# Substitutions in a nanobody against a colicin D immunity domain protein

The target is a colicin D immunity protein domain-containing protein from Opitutus sp. ER46.

Target sequence: MSRPLGILEEGKMKKIHKDCIKKYIELIGQYDSGDIDASAFEVLYIRKFKRESIDLPKDVFEELDRLFGDVDAYSPDDRDRVIGSIDEGALRMSAKRTLSALRLVCGIT

Starting nanobody, numbered sequentially along the chain: EVQLVESGGGLVQAGESLRLSCAASGSLEDWKRMGWYRQPPGKQREGVAAILALDRLKYAESVKGRFAISKANAKNTVYLQMNSLRPEDTAVYYCKVELLGRGYWGQGTQVTVSS

Computed backbone of the complex, before any changes:
């Protein structure tokens, strides 16, 4: 009856979901590796997530949404810290967490 | 180029309200962050309130419960409703909007709150 939540058989994930997740892995990976800077990453991630039309698995959606919240809160302007912004160090940590989680879901380690 | 024009400042007594407006020359739909900042006399400019993506609202602690930020996309305008004003709220208020990783500032509007 009870099974661990958030653990599903990876072999049962639809190809459309895997293909969608791999595109997020590519984008987040470009930021994580330094191929794109934080400014480019925030623009591309916000647009991609807002335009997402695929009904992704709940655990995946929640992880992407958590990262969206951090990208959204990120500001290079220190005057924004008083209104709850985060710096790039926190953004990079958040992005790396999501990247690791998505790679695990897709079996890319 | 995006241009921002603030209006609605003025001289008021403590406890009164003001509504600031910031009219933008472009669409607000692709903007990441819209915010109000203020520069008190002799101090550095500081954040007051912001609208983030997905319309999440953030406020400095000193204004929470008294100030409300909003927007009207059809008018390309961001608002700051300032209630229960205090002399400490006296400042030049600036609108800032971030688009595609670039920030744009308005010219500022003076708010003066007398005791």
């Amino acid at each position: 009856m009870s099974r661990p939540l958030g653990i599903l058989e990876e072999g049962k994930m639809k190809k459309i979901h895997k293909d969608c997740i791999k595109k997020y892995i590519e984008l987040i990976g470009q930021y994580d590796s330094g191929d794109i800077d934080a400014s480019a990453f925030e623009v591309l991630y916000i647009r991609k997530f807002k335009r997402e039309s695929i009904d992704l698995p709940k655990d995946v959606f929640e992880e992407l949404d958590r990262l969206f919240g951090d990208v959204d809160a990120y500001s290079p302007d220190d005057r924004d810290r008083v209104i709850g912004s985060i710096d790039e160090g926190a953004l990079r940590m958040s992005a790396k967490r999501t990247l690791s989680a998505l790679r695990l879901v897709c079996g890319i380690t | 180029e995006v241009q921002l024009v603030e209006s609605g400042g003025g001289l008021v007594q403590a406890g009164e309200s003001l509504r600031l407006s910031c009219a933008a020359s472009g669409s607000l739909e692709d903007w990441k962050r819209m915010g109000w900042y203020r520069q008190p006399p002799g101090k550095q400019r500081e954040g007051v309130a912001a609208i983030l993506a997905l319309d999440r609202l953030k406020y400095a602690e000193s204004v929470k419960g008294r100030f409300a930020i909003s927007k009207a996309n059809a008018k390309n305008t961001v608002y700051l409703q300032m209630n229960s004003l205090r002399p400490e709220d006296t400042a030049v208020y600036y609108c800032k909007v971030e688009l595609l990783g670039r920030g744009y500032w308005g010219q500022g509007t003076q708010v003066t709150v007398s005791s």

All structures and binding effects described here are computed, not measured.

## Step 1: Lys32 to Arg, Lys96 to Gly

The binder's Lys32 (CDR1) forms a salt bridge with the target's Glu42, rests against Ile46 and Asp72, and hydrogen-bonds to the backbone of Val71 and Tyr74. Its Lys96 (CDR3) pairs with target Asp77.

The result is a large predicted loss, with no reliable binding pose. Glycine cannot pair with an acid and arginine may fit the lysine site poorly, but their effects cannot be separated. The starting design remains the baseline.

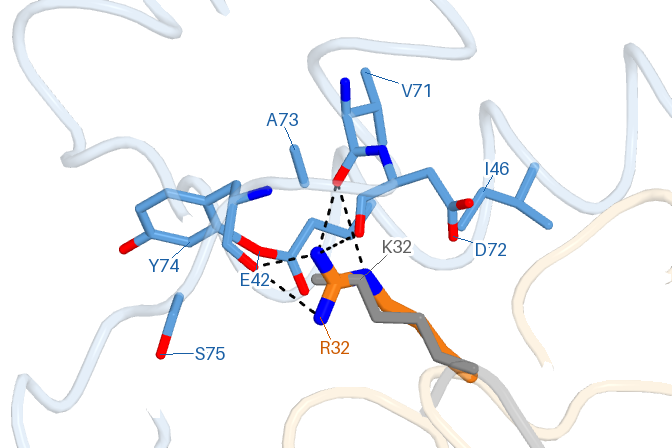
Lys32 to Arg near target Glu42, Ile46 and Asp72, with the old side chain gray, the new one orange and target residues blue. Throughout, dashed lines are the polar contacts of just the one model drawn; the text follows the consensus of the predictions, so the two can differ.

## Step 2: Arg33 to Leu, Leu52 to Asp, Tyr59 to Pro, Gly101 to Ile

Binder Arg33 (CDR1) hydrogen-bonds to the target backbone at Asp72 and Tyr74, and Leu52 (CDR2) lies against that aspartate. Tyr59 (CDR2) grazes target Val82 and Ile83, and Gly101 (CDR3) brushes target Ser39 and Val43.

Predicted affinity is far lower, and the placement is uncertain. Removing a hydrogen-bond donor while setting an acid beside target Asp72 is a plausible cause.

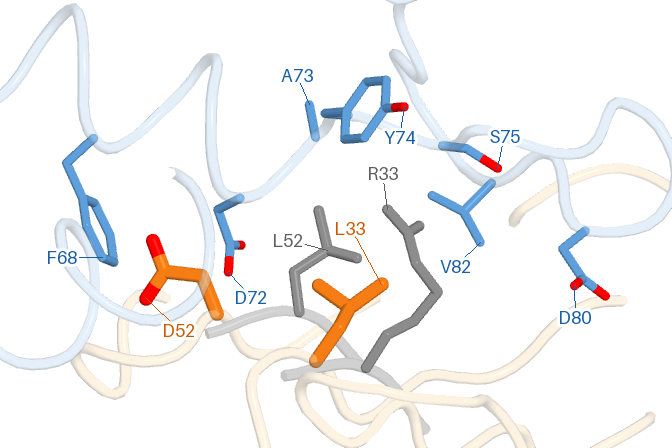
Arg33 to Leu and Leu52 to Asp near target Asp72, Tyr74 and Asp80.

## Step 3: Glu98 to Lys, Leu100 to Gly

In CDR3, Glu98 sits near the like charges of target Glu42 and Asp80, while Leu100 skims target Val43 and Arg47.

The variant underperforms in silico and has no dependable pose. Reversing the charge should relieve repulsion, so the contacts do not explain this result.

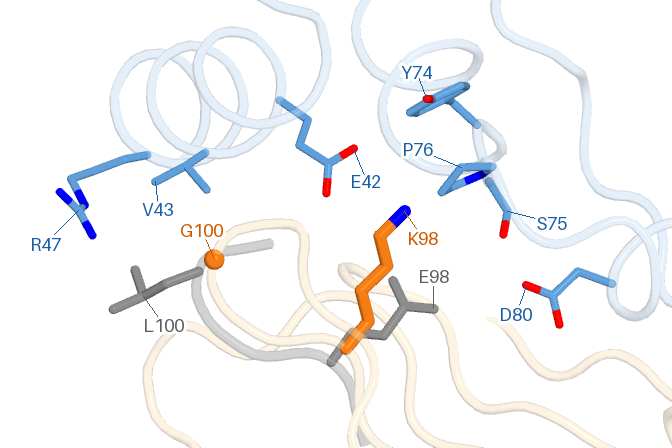
Glu98 to Lys and Leu100 to Gly near target Glu42, Val43, Arg47 and Asp80.

## Step 4: Arg33 to Ile, Leu100 to Met

The binder's Arg33 donates hydrogen bonds to the target backbone, whereas its Leu100 is peripheral.

This pair is predicted to bind much more weakly, in no clear orientation. Isoleucine's side chain cannot donate hydrogen bonds, making it the likelier cause.

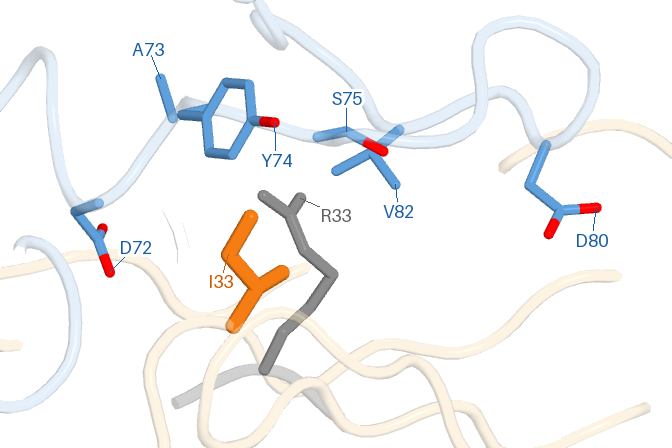
Arg33 to Ile near target Asp72 and Tyr74.

## Step 5: Lys96 to Phe, Gly101 to His

Binder Lys96 pairs with target Asp77, and binder Gly101 lies at the edge of the interface.

The design is far inferior by the score, and its pose is unresolved. Phenylalanine probably leaves the acid without a partner, though histidine may also crowd the edge.

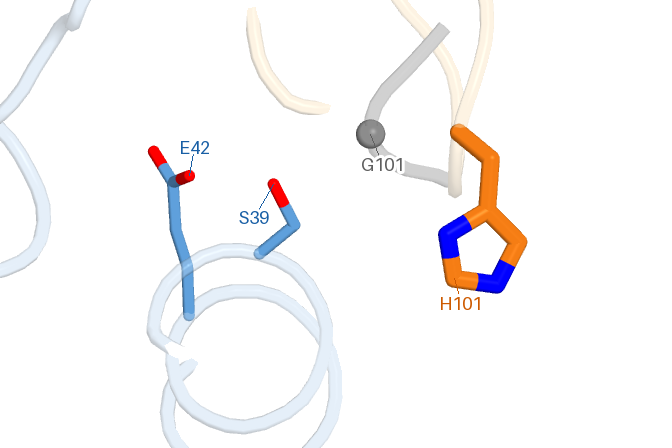
Gly101 to His near target Ser39 and Glu42.

## Step 6: Lys32 to Tyr, Arg33 to Phe, Leu52 to Tyr, Tyr59 to Gln

The binder's Lys32, Arg33 and Leu52 converge on target Asp72, while its Tyr59 makes only glancing contact.

A large predicted loss follows, without a credible pose. Neutral rings are probably poor replacements for positive charges on this acidic surface.

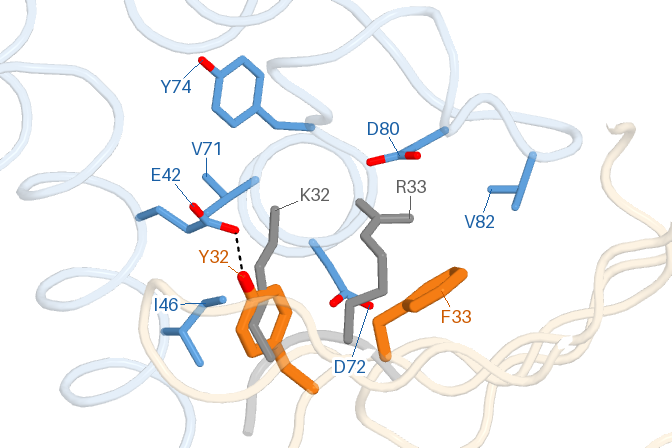
Lys32 to Tyr and Arg33 to Phe near target Glu42, Asp72 and Asp80.

## Step 7: Trp31 to Phe, Leu52 to Arg, Glu98 to Arg, Gly103 to Asp

Binder Trp31 (CDR1) and Gly103 (CDR3) make no lasting contact. Leu52 leans on target Asp72, and binder Glu98 faces target Glu42 and Asp80.

The variant outperforms the baseline in silico, and all four substitutions are carried forward. Arg98 forms a salt bridge with target Glu42 and rests on Pro76. Arg52 still touches target Asp72 and adds a hydrogen bond to the Ile83 backbone. Phe31 meets target Ile46, while Asp103 stays free.

Nearby, binder Arg33 takes over from Lys32 at target Glu42, and binder Lys96 pairs with target Asp80. Turning repulsion into attraction probably helps, although no substitution is isolated. The contrast with Lys98 suggests that arginine's reach or shape may matter alongside its charge.

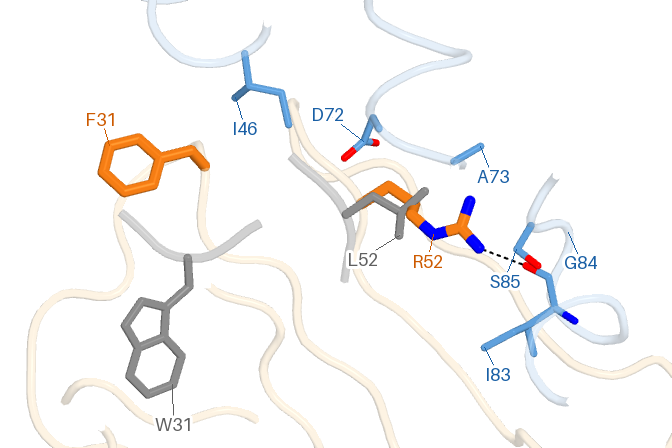
Leu52 to Arg and Trp31 to Phe near target Ile46, Asp72 and Ile83.

## Step 8: Lys96 to Ser, Leu100 to Ile

Binder Lys96 now pairs with target Asp80, while binder Leu100 still only skims Val43 and Arg47 on the target.

Predicted affinity is much lower, and no pose is convincing. Short, neutral serine cannot keep the salt bridge, which probably matters more than exchanging leucine for its isomer.

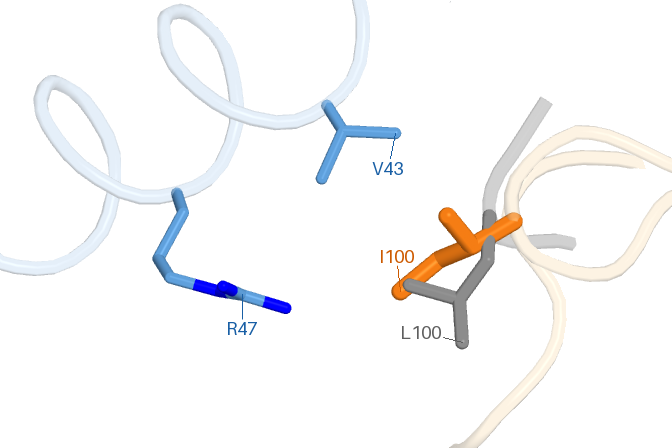
Leu100 to Ile near target Val43 and Arg47.

## Step 9: Arg33 to Lys, Arg98 to Thr

Both binder arginines pair with target Glu42. Arg33 also bonds to the target's Asp72 backbone, and Arg98 touches its Pro76.

The variant is inferior by the score. Lys33 keeps the salt bridge and backbone bonding, but Thr98 makes no steady contact, so position 98 is the likelier source of the loss.

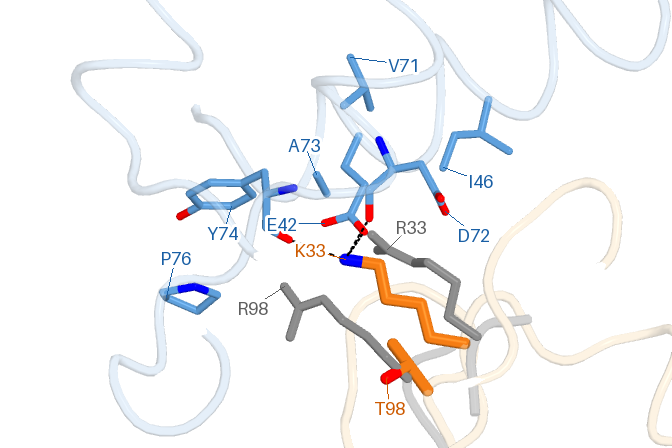
Arg33 to Lys and Arg98 to Thr near target Glu42, Asp72 and Pro76.

## Step 10: Phe31 to Arg, Arg33 to Leu, Ala53 to Arg, Arg98 to His

Binder Phe31 touches target Ile46, and both arginines engage target Glu42. Binder Ala53 (CDR2) nestles against target Phe68 and Asp72, bonding to the latter through its backbone.

Together these give a predicted loss. Arg53 gains a salt bridge to target Asp72, and binder Lys32 returns to target Glu42, where His98 offers only a hydrogen bond. Arg31 and Leu33 make little or no contact. The new pairings apparently fail to repay what is removed.

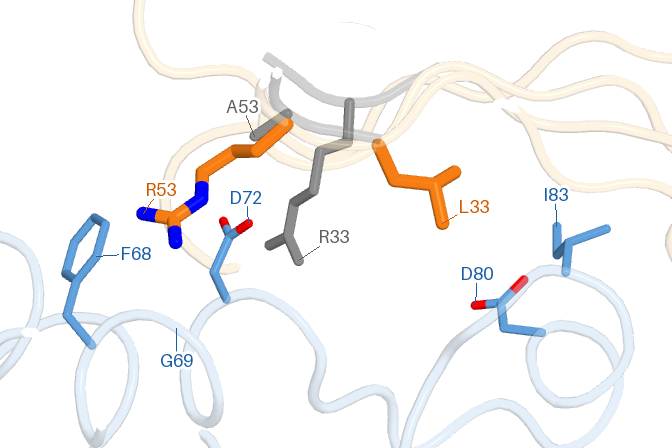
Ala53 to Arg and Arg33 to Leu near target Phe68, Asp72 and Asp80, with the old binder laid onto the new pose.

## Step 11: Arg52 to Pro, Arg98 to Lys

Binder Arg52 reaches target Asp72 and the Ile83 backbone, and binder Arg98 spans target Glu42 and Pro76.

The design underperforms badly in silico, with no trustworthy pose. Proline removes a donor and may distort CDR2, and lysine may again be a poor stand-in at position 98.

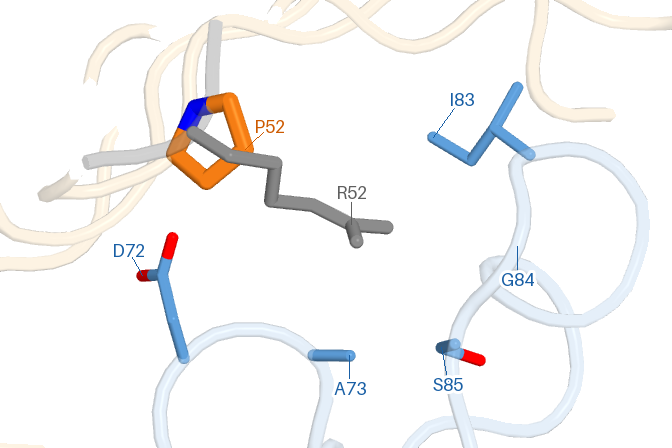
Arg52 to Pro near target Asp72, Ile83 and Gly84.

## Step 12: Phe31 to Leu, Arg56 to Glu

Binder Phe31 rests on target Ile46, while Arg56 (CDR2) has no persistent contact in this baseline.

The pair is predicted to bind more tightly and becomes the new baseline. Its own contacts do not explain why: Leu31 loses touch with the target, and Glu56 approaches the like charge of target Asp72. The benefit may be indirect, since binder Asp30 now pairs with target Arg47 and binder Lys32 displaces Arg33 as a salt-bridge partner of target Glu42.

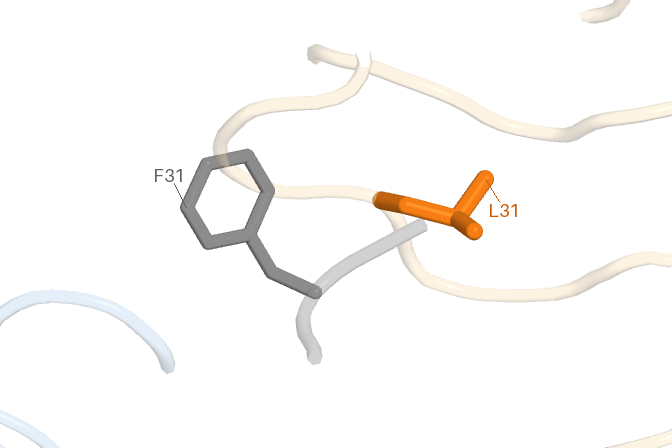
Phe31 to Leu, with the old binder laid onto the new pose and no target residue close enough to draw.

## Step 13: Lys32 to Tyr, Arg98 to Phe

Both binder residues form salt bridges with target Glu42. Lys32 also bonds to the target backbone at Val71 and Tyr74, and Arg98 to target Ser39.

Predicted affinity is far lower. Tyr32 merely grazes target Lys50 and Asp72, and Phe98 lies against target Glu42 without balancing its charge. Binder Arg33 shifts to that acid but gives up target Asp80, suggesting that it cannot cover for both lost charges.

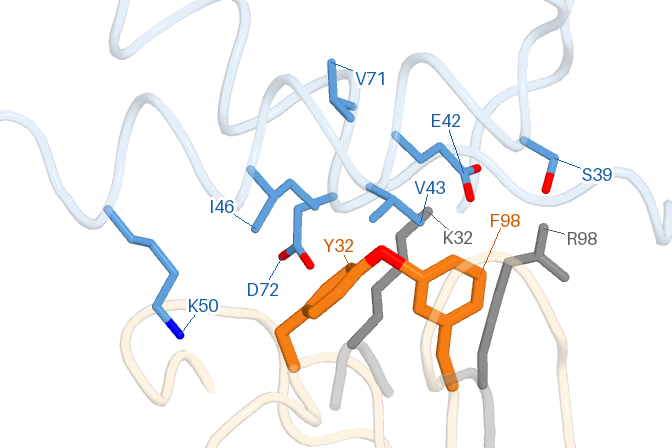
Lys32 to Tyr and Arg98 to Phe near target Glu42, Ile46 and Asp72.

## Step 14: Lys58 to Arg, Lys96 to Tyr, Leu100 to Lys, Gly101 to Ser

Binder Lys58 (CDR2) lies on target Ile83, and binder Lys96 bridges target Asp77 and Asp80. The binder's Leu100 and Gly101 brush the target helix around Val43.

The outcome is a large predicted loss. Ser101 gains a hydrogen bond to the target's Ser39 backbone, but Arg58 and Lys100 make slight contact and Tyr96 none that lasts. The missing salt bridges probably outweigh the new bond.

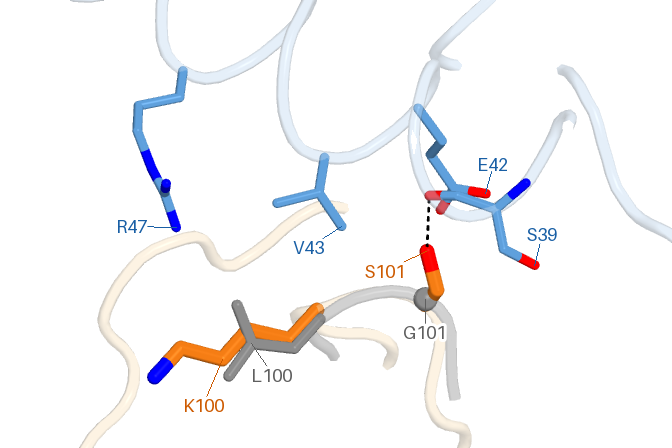
Gly101 to Ser and Leu100 to Lys near target Ser39, Val43 and Arg47.

## Step 15: Ala50 to Trp, Arg52 to Tyr, Ala53 to Lys, Lys96 to Gln

In CDR2, Ala50 grazes target Ile83, Arg52 bonds to the target's Gly84 backbone, and Ala53 sits against target Phe68 and Asp72. Binder Lys96 pairs with target Asp77 and Asp80.

The variant is predicted to bind far more weakly and cannot be placed reliably. Extra bulk may crowd CDR2, and glutamine lacks lysine's charge.

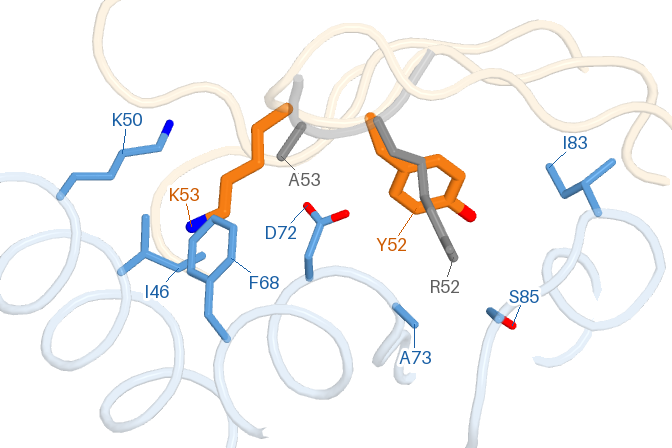
Arg52 to Tyr and Ala53 to Lys near target Phe68, Asp72 and Ile83, with the variant laid onto the earlier design's pose.

## Step 16: Leu31 to Phe, Arg52 to Leu, Glu56 to Lys, Arg98 to Glu

Binder Leu31 is free, and Glu56 lies near target Asp72. The binder's Arg52 engages target Asp72, Ala73 and Gly84, and its Arg98 target Ser39, Glu42 and Pro76.

This design is much inferior by the score. Phe31 stays free, Leu52 and Lys56 scarcely reach target Asp72, and Glu98 again faces target Glu42. The result supports the inference that the arginines drove the gain in step 7.

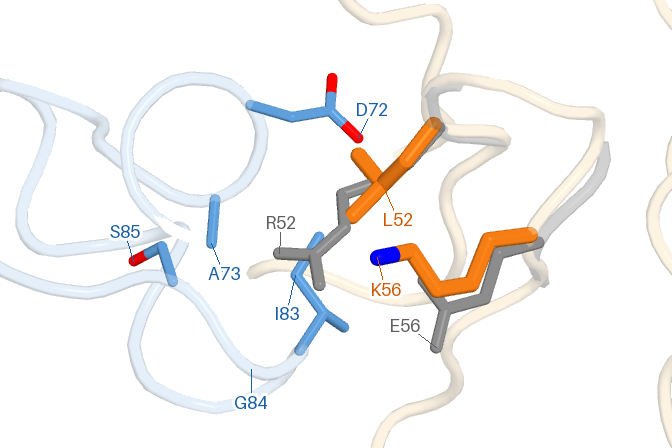
Arg52 to Leu and Glu56 to Lys near target Asp72, Ala73 and Gly84.

## Step 17: Leu31 to Phe, Met34 to Leu, Leu100 to Gly

Neither Leu31 nor Met34 (both CDR1) holds a steady contact, and binder Leu100 skims target Val43 and Arg47.

A predicted gain makes this the baseline. The new residues add no contacts, so the cause is unclear. Binder Arg98 settles against target Glu42 and binder Glu56 no longer crowds target Asp72, hinting at better seating, although binder Asp30 loses its salt bridge.

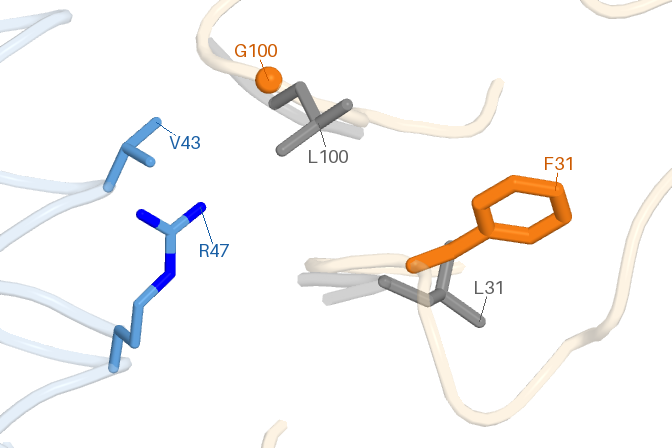
Leu100 to Gly and Leu31 to Phe, shown with target Val43 and Arg47.

## Step 18: Lys32 to Asn, Gly101 to Thr

Binder Lys32 links target Glu42 with the backbone of Val71 and Tyr74. The backbone of binder Gly101 bonds to target Ser39.

The variant underperforms by a wide margin in silico. Thr101 rests on target Val43, which Asn32 only brushes. Binder Arg33 moves to target Glu42, while binder Lys96 loses target Asp77. Asparagine probably lacks the length and charge this site needs.

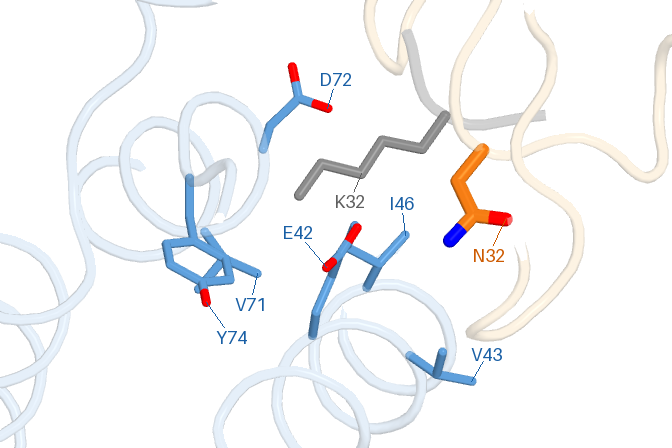
Lys32 to Asn near target Glu42, Val71 and Tyr74.

## The resulting design

The best design is that of step 17, predicted to bind far more tightly than the start, with a confidently modelled interface. It carries Trp31 to Phe, Met34 to Leu, Leu52 to Arg, Arg56 to Glu, Glu98 to Arg, Leu100 to Gly and Gly103 to Asp.

Final sequence: EVQLVESGGGLVQAGESLRLSCAASGSLEDFKRLGWYRQPPGKQREGVAAIRALDELKYAESVKGRFAISKANAKNTVYLQMNSLRPEDTAVYYCKVRLGGRDYWGQGTQVTVSS

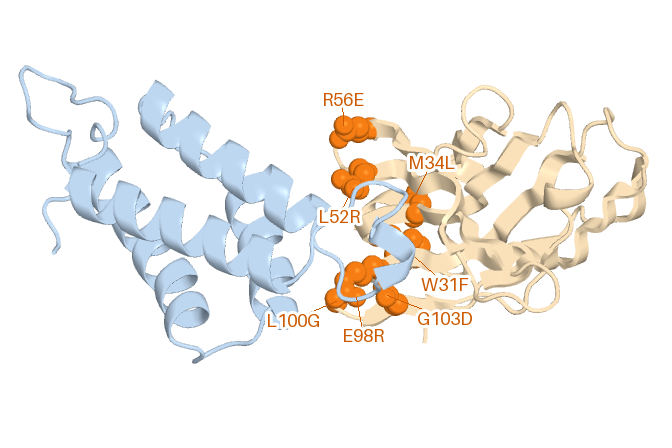
The final complex, with the target pale blue, the binder pale orange and side chains that differ from the start as orange spheres.

## What this target wants from a binder

The predictions favor long, positively charged side chains at particular sites. The binder's Lys32 and Arg98 pair with target Glu42, and its Lys96 with target Asp77 and Asp80. Binder Arg33 and Arg52 donate hydrogen bonds to the target backbone at Ala73 and at Ile83 and Gly84, respectively. Around them, the binder's small Ala53 fits against target Phe68 and Asp72, while its Lys58 and framework Tyr37 cover target Ile83.

The predictions disfavor neutral replacements at those basic positions and an acid at binder position 98. Even variants swapping lysine and arginine at 32 or 98 fare worse. Binder positions 31 and 100 look more tolerant, and added positive charge is no general remedy. Because substitutions always come in groups here, each preference remains an inference.